# Fitting a nanobody to ApaG, one mutant at a time

An aspartate sits on a strand of the ApaG protein from Bdellovibrio bacteriovorus, offering its carboxylate to any hydrogen-bond donor within reach. The site around it mixes charged side chains with hydrophobic ones. Our starting nanobody meets this surface with its CDR2 and CDR3 loops and part of its framework.

Target sequence: MQKTSIPDFQITAKVVYVPSESRPDEGYHFFAYKITITNTGSTPAQLMSRHWVITDALGKKEEVRGPGVVGLQPKIQPGQTFEYDSACPLTTSTGSMVGRYFFVGESGESFSVEVPEFYLIAPLALH

Starting nanobody: EVQLVESGGGVVQPGRSLRLSCAASGFLISSDSMHWVRQAPGKGLEWIGNINLIGWTSYNPSLKSLVTISRDDSTNTLYLQMNSLRAEDTAIYYCARQSFIEIKDGFDYWGKGTLVTVSS

Every verdict on binding is a prediction from a modeled interface: structures and outcomes are computed, not measured. Residues are numbered sequentially along each chain, without an antibody scheme, and the target's aspartate is D85. All mutations are in the binder, and each mutant is made from and compared with the incumbent, the best design so far.

## 1. W56I/S58V

Q: What happens when two CDR2 residues become branched and aliphatic?

A: W56I/S58V ranks far lower. In the incumbent, W56 lies across target K14, V16, A32, Y33 and K34, while S58 hydrogen-bonds to target K34 and D85. Isoleucine is smaller than tryptophan and valine has no hydroxyl, so either could be responsible. The mutant has no reliable placement to inspect.

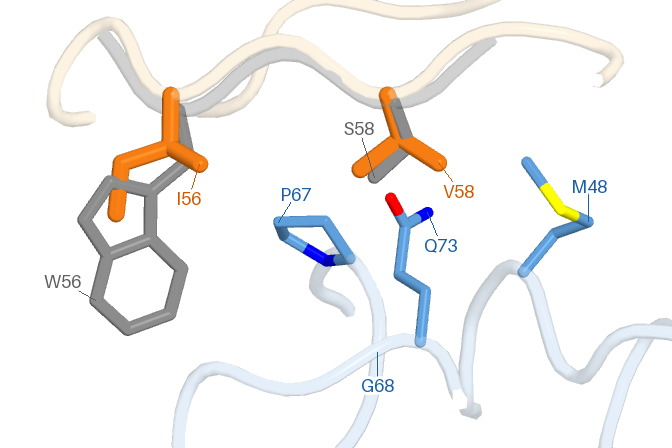
W56I/S58V near target M48, P67, G68 and Q73, with the old binder overlaid on the new pose, old side chains in gray, new ones in orange and target residues in blue. Throughout, dashed lines are the polar contacts of just the one model drawn; the text follows the consensus of the predictions, so the two can differ.

## 2. N52K/F100V

Q: How does a lysine in CDR2 fare alongside a valine in CDR3?

A: Predicted binding is sharply reduced for N52K/F100V. The mutations replace N52, which hydrogen-bonds to target D85, and F100, which rests against target S86 and A87. Lysine could in principle pair with the aspartate, but no trustworthy pose emerges to show it.

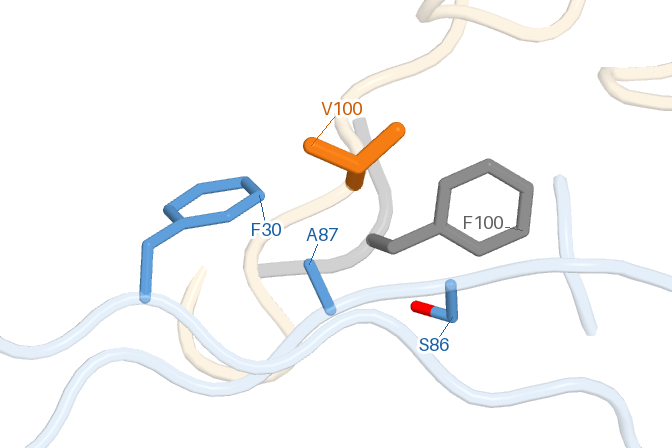
F100V beside target F30, S86 and A87, with the old binder overlaid on the new pose.

## 3. T57E/I103G

Q: What follows from adding an acid to CDR2 and removing a CDR3 side chain?

A: T57E/I103G leaves predicted binding essentially unchanged, and the incumbent stays. Position 57 bonds to target K34 through its backbone, which glutamate does just as threonine did. Glycine gives up isoleucine's packing against target V64, though new contacts, including binder Q98 with the backbone of target D85, may compensate.

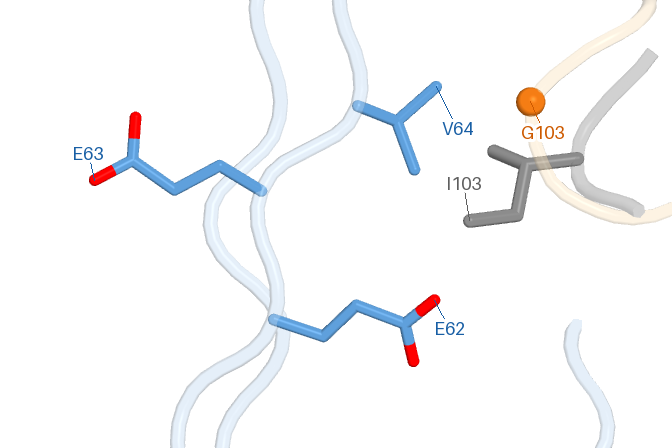
I103G beside target E62, E63 and V64.

## 4. L53F/W56L

Q: Can CDR2 carry its aromatic ring at position 53 instead of 56?

A: L53F/W56L is expected to be a much weaker binder. The original L53 touches target E21 and F30, while W56 covers the patch around target A32. The new contacts are uncertain, but leucine plausibly cannot replace the broad face of an indole.

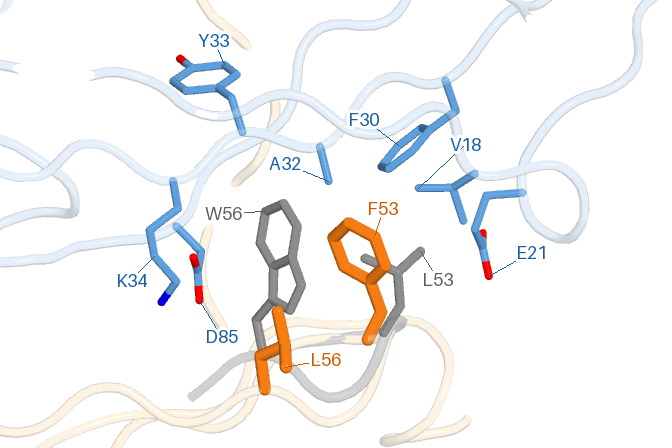
L53F/W56L among target V18, E21, F30, A32 and K34.

## 5. N50E/L53N

Q: What does a more polar CDR2 do?

A: N50E/L53N is computed to be strongly unfavorable. Binder N50 donates a hydrogen bond to target D85, which glutamate would probably repel. Asparagine also offers less hydrophobic surface to target F30 than leucine does. Without a dependable pose, both explanations remain inferences.

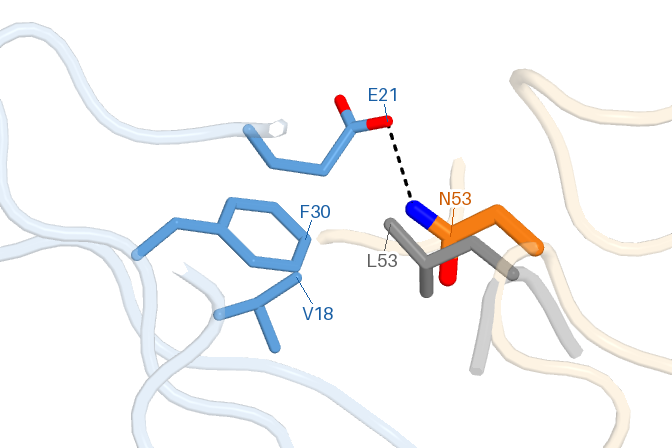
L53N beside target V18, E21 and F30.

## 6. F100N/D105F

Q: What if CDR3's phenylalanine moves from position 100 to 105?

A: F100N/D105F ranks lower. Binder D105 forms a salt bridge with target R50 and a hydrogen bond to target S86, and phenylalanine trades these for packing against target V70 and G71. Meanwhile, N100 loses the old ring's contacts and only grazes target F30. Either change could account for the drop.

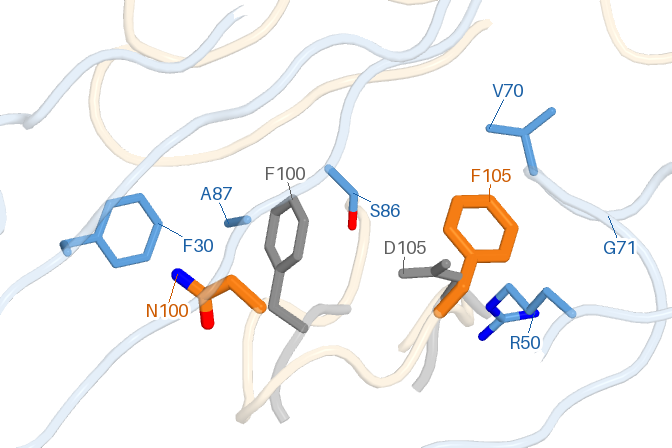
F100N/D105F among target F30, R50, V70, G71 and S86.

## 7. S58Y/I103H

Q: How does the interface respond to a new ring in each of CDR2 and CDR3?

A: S58Y/I103H brings a predicted loss. Tyrosine lies against target K34 and E83 through D85 but lacks serine's hydrogen bonds. Histidine keeps target V64, reaches the target's I54 and P89, and bonds to its E62. The pose shifts, and binder W56 loses target K14 and A32, suggesting that the added bulk costs more than it contributes.

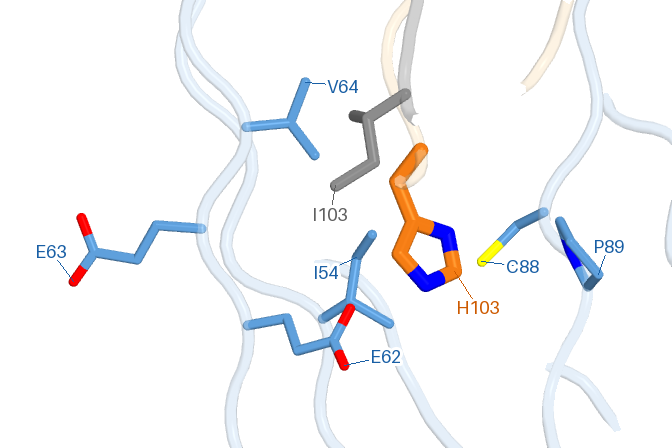
I103H among target I54, E62, V64 and P89.

## 8. W56K/T57S

Q: What about lysine and serine at neighboring CDR2 positions?

A: W56K/T57S ranks far below the incumbent. Serine should still permit the backbone bond from position 57 to target K34, so suspicion falls on lysine, which replaces the indole with a positive charge near target K14 and K34. The modeled placement is too uncertain to confirm this.

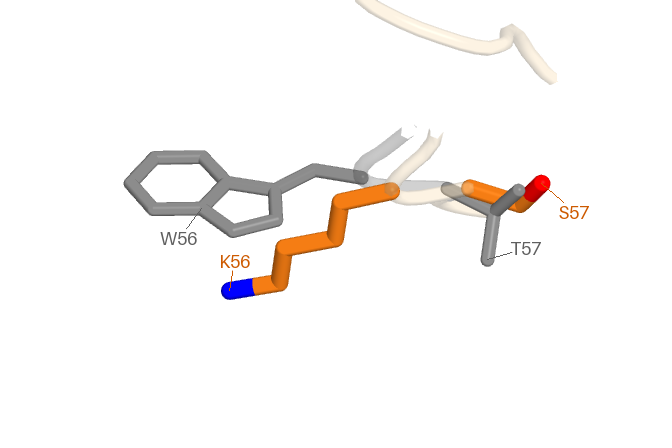
W56K/T57S, with the old binder overlaid on the new pose.

## 9. S58N

Q: Does it matter whether position 58 carries a hydroxyl or an amide?

A: Predicted binding is improved, and S58N becomes the incumbent. Asparagine preserves serine's hydrogen bonds to target K34 and D85 and its contact with E83, while also reaching target Y84. Binder W56 now touches D85 too. The likely advantage is extra packing with the polar bonds intact, which tyrosine does not manage.

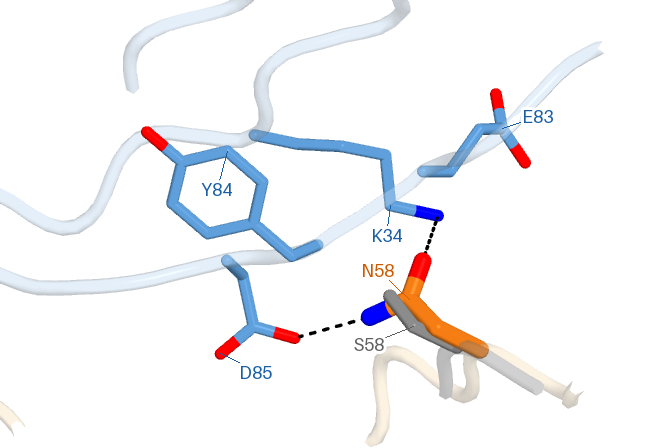
S58N beside target K34, E83, Y84 and D85.

## 10. Q98R/F100L

Q: What do arginine and leucine bring to CDR3?

A: Q98R/F100L ranks about level and is not kept. Arginine leans on target V70, as glutamine does. Leucine packs against target F30, and its backbone hydrogen-bonds to target S86 and A87, where the ring previously made contact. Position 100 apparently need not be aromatic.

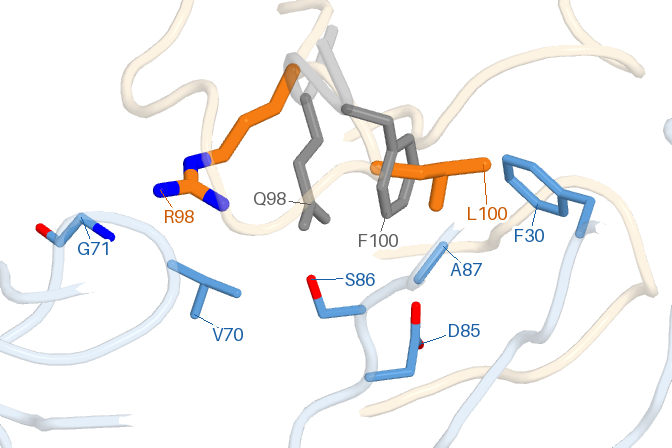
Q98R/F100L among target F30, V70, S86 and A87.

## 11. N58D/D105F

Q: What happens when CDR2 gains an aspartate and CDR3 gives one up?

A: N58D/D105F produces a large predicted loss. Aspartate lacks the donor group of N58 and would put negative charge beside target E83 and D85. Phenylalanine cannot maintain the salt bridge from D105 to target R50. Both are plausible causes, and no reliable pose separates them.

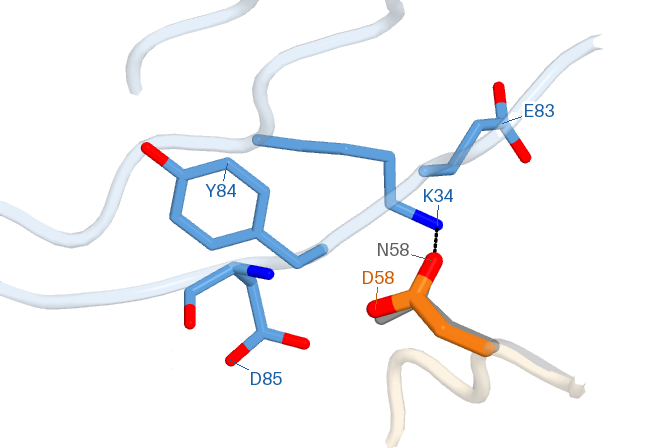
N58D beside target K34, E83, Y84 and D85.

## 12. Q98K

Q: What does lysine alone do at CDR3 position 98?

A: Predicted binding is effectively unchanged by Q98K, so the incumbent holds. Both side chains rest on target V70. Elsewhere, binder F100 picks up target A32 and D85 while binder I54 loses target V16, with no evident net benefit.

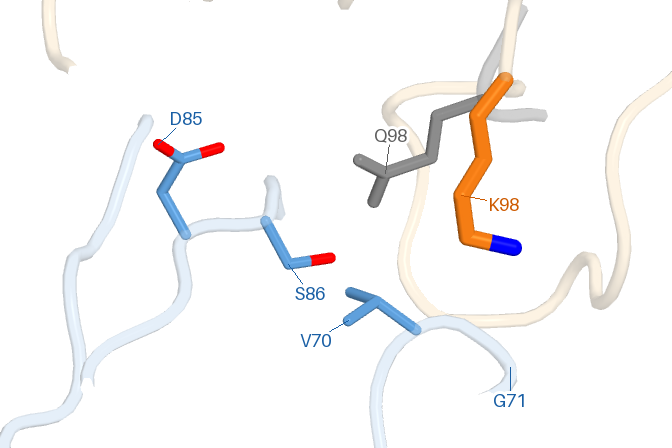
Q98K beside target V70, G71, D85 and S86.

## 13. N52Y/W56D

Q: How does CDR2 fare with tyrosine at 52 and aspartate at 56?

A: N52Y/W56D is computed to be highly unfavorable. Tyrosine touches target A32 and D85 but drops asparagine's hydrogen bond. Aspartate merely brushes target K34, vacating the patch that tryptophan covered, and binder I54 loses target V16 and V18. Polar and hydrophobic losses probably both matter.

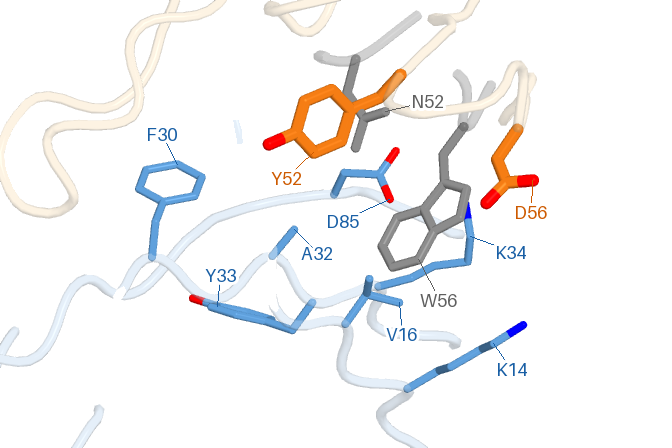
N52Y/W56D among target K14, V16, A32, K34 and D85.

## 14. I54D

Q: Can the binder's position 54, in CDR2, take a charge?

A: I54D is expected to be a far weaker binder. Isoleucine sits against target V16 and V18, and the mutant finds no convincing placement. This single mutation isolates the effect, most likely the cost of stripping water from a carboxylate beside those valines.

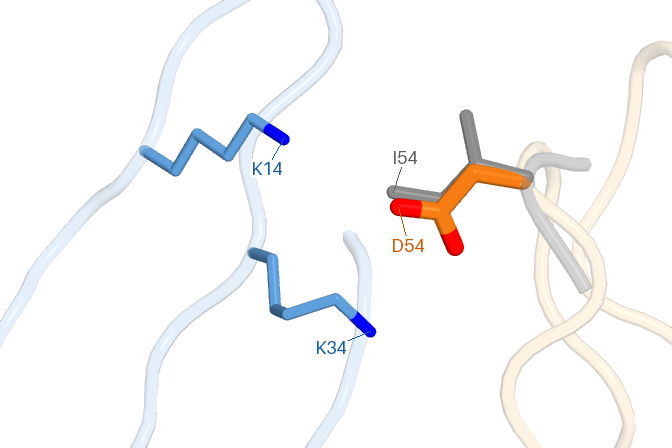
I54D near target K14 and K34, with the old binder overlaid on the new pose.

## 15. D105W

Q: What if CDR3's aspartate becomes a tryptophan?

A: D105W probably ranks lower, though the result is uncertain, and it is not kept. Tryptophan packs along target V69, V70 and G71 and retains a hydrogen bond to the V70 backbone. The salt bridge to target R50 disappears, and the added packing may not repay it.

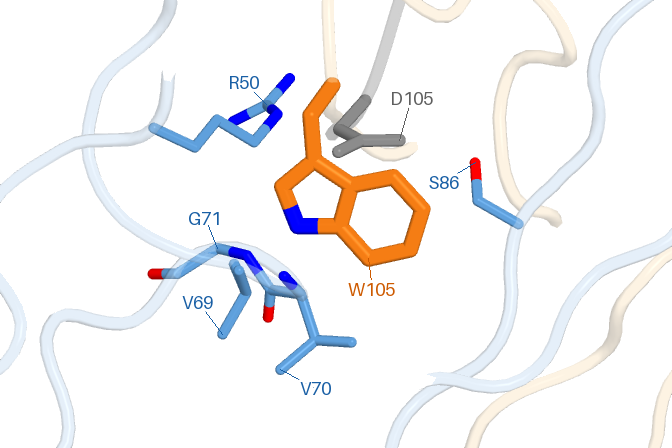
D105W among target R50, V69, V70 and G71.

## 16. S31R/F100M

Q: What comes of arginine in CDR1 with methionine in CDR3?

A: S31R/F100M delivers a predicted gain, and both mutations join S58N in the incumbent. Serine hardly reaches target E21, whereas the longer, positive arginine forms a salt bridge with it. Methionine settles against target F30 in place of the ring's contacts with S86 and A87. The salt bridge is an appealing explanation, but neither mutation is tested alone.

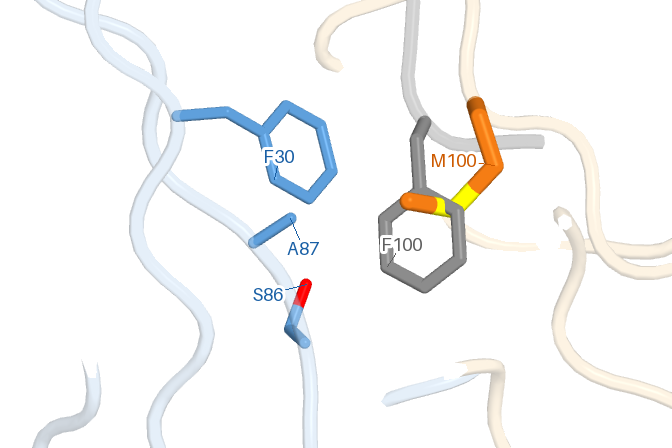
F100M beside target F30, S86 and A87.

## 17. Q98K/I103G

Q: How do two previously seen CDR3 mutations behave together?

A: Q98K/I103G ranks higher and becomes the incumbent. Lysine keeps glutamine's contact with target V70, and glycine largely lets go of target V64, so their own contacts explain little. Binder M100, however, gains packing against target A32 and backbone hydrogen bonds to target S86 and A87. Perhaps a more flexible loop seats better. Neither mutation accompanied a gain earlier, so the pairing or the new background may matter.

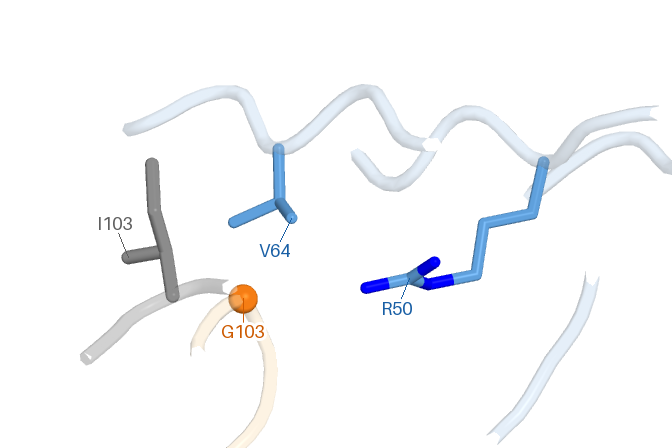
I103G beside target R50 and V64.

## 18. M100Q/E102F

Q: What if CDR3 turns polar at 100 and aromatic at 102?

A: M100Q/E102F ranks about the same, leaving the incumbent in place. Glutamine keeps no stable contact where methionine engaged target A32, S86 and A87. Binder E102 had a salt bridge to target R50 and hydrogen bonds to target Y33, S86 and A87, while phenylalanine instead meets the target's I54, V64, C88 and P89. This hydrophobic packing may offset the lost bonds.

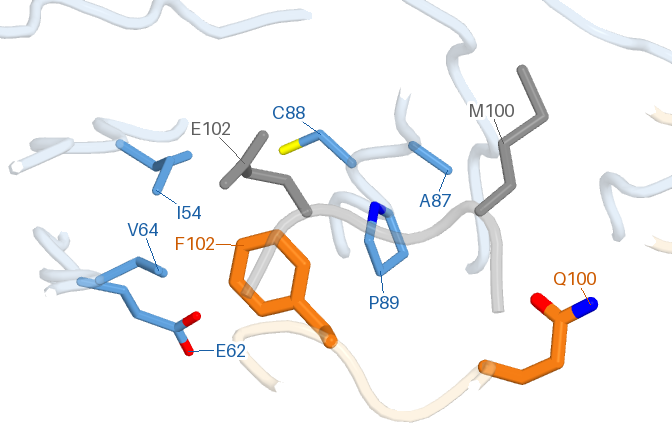
M100Q/E102F among target I54, V64, C88 and P89, with the old binder overlaid on the new pose.

## What ApaG wants from a binder

The overall best design is S31R/S58N/Q98K/F100M/I103G. It ranks far higher than the start, and its interface is predicted with confidence.

Final nanobody: EVQLVESGGGVVQPGRSLRLSCAASGFLISRDSMHWVRQAPGKGLEWIGNINLIGWTNYNPSLKSLVTISRDDSTNTLYLQMNSLRAEDTAIYYCARKSMIEGKDGFDYWGKGTLVTVSS

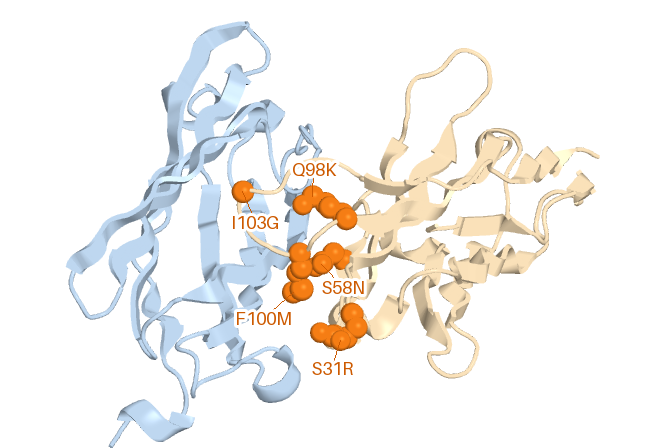
The whole final complex, with the target in pale blue, the binder in pale orange and side chains that differ from the start as orange spheres.

The predictions favor an interface built on CDR2. Compact, neutral amides at binder positions 50, 52 and 58 hydrogen-bond to target D85, and tryptophan at 56 covers the patch around target A32 and K34. Every mutant that replaces this tryptophan ranks far lower, although each carries a second mutation. Hydrophobic side chains at binder 53 and 54 meet target F30 and V18, while framework W47 and P61 rest on target F82.

Around that core, the favored design matches charges, pairing binder R31 with target E21 and binder E102 and D105 with target R50. CDR3 is more forgiving: K98, M100 and G103 are favored in combination, but alternatives at 98, 100, 102 and 103 can leave predicted binding unchanged.

The predictions argue most directly against aspartate at binder 54. Paired mutations also suggest avoiding acids at 50 or 58, smaller side chains at 56, and bulky residues that sacrifice hydrogen bonds to target D85. More tentatively, the predictions favor keeping the acid at binder 105 over trading it for an aromatic ring.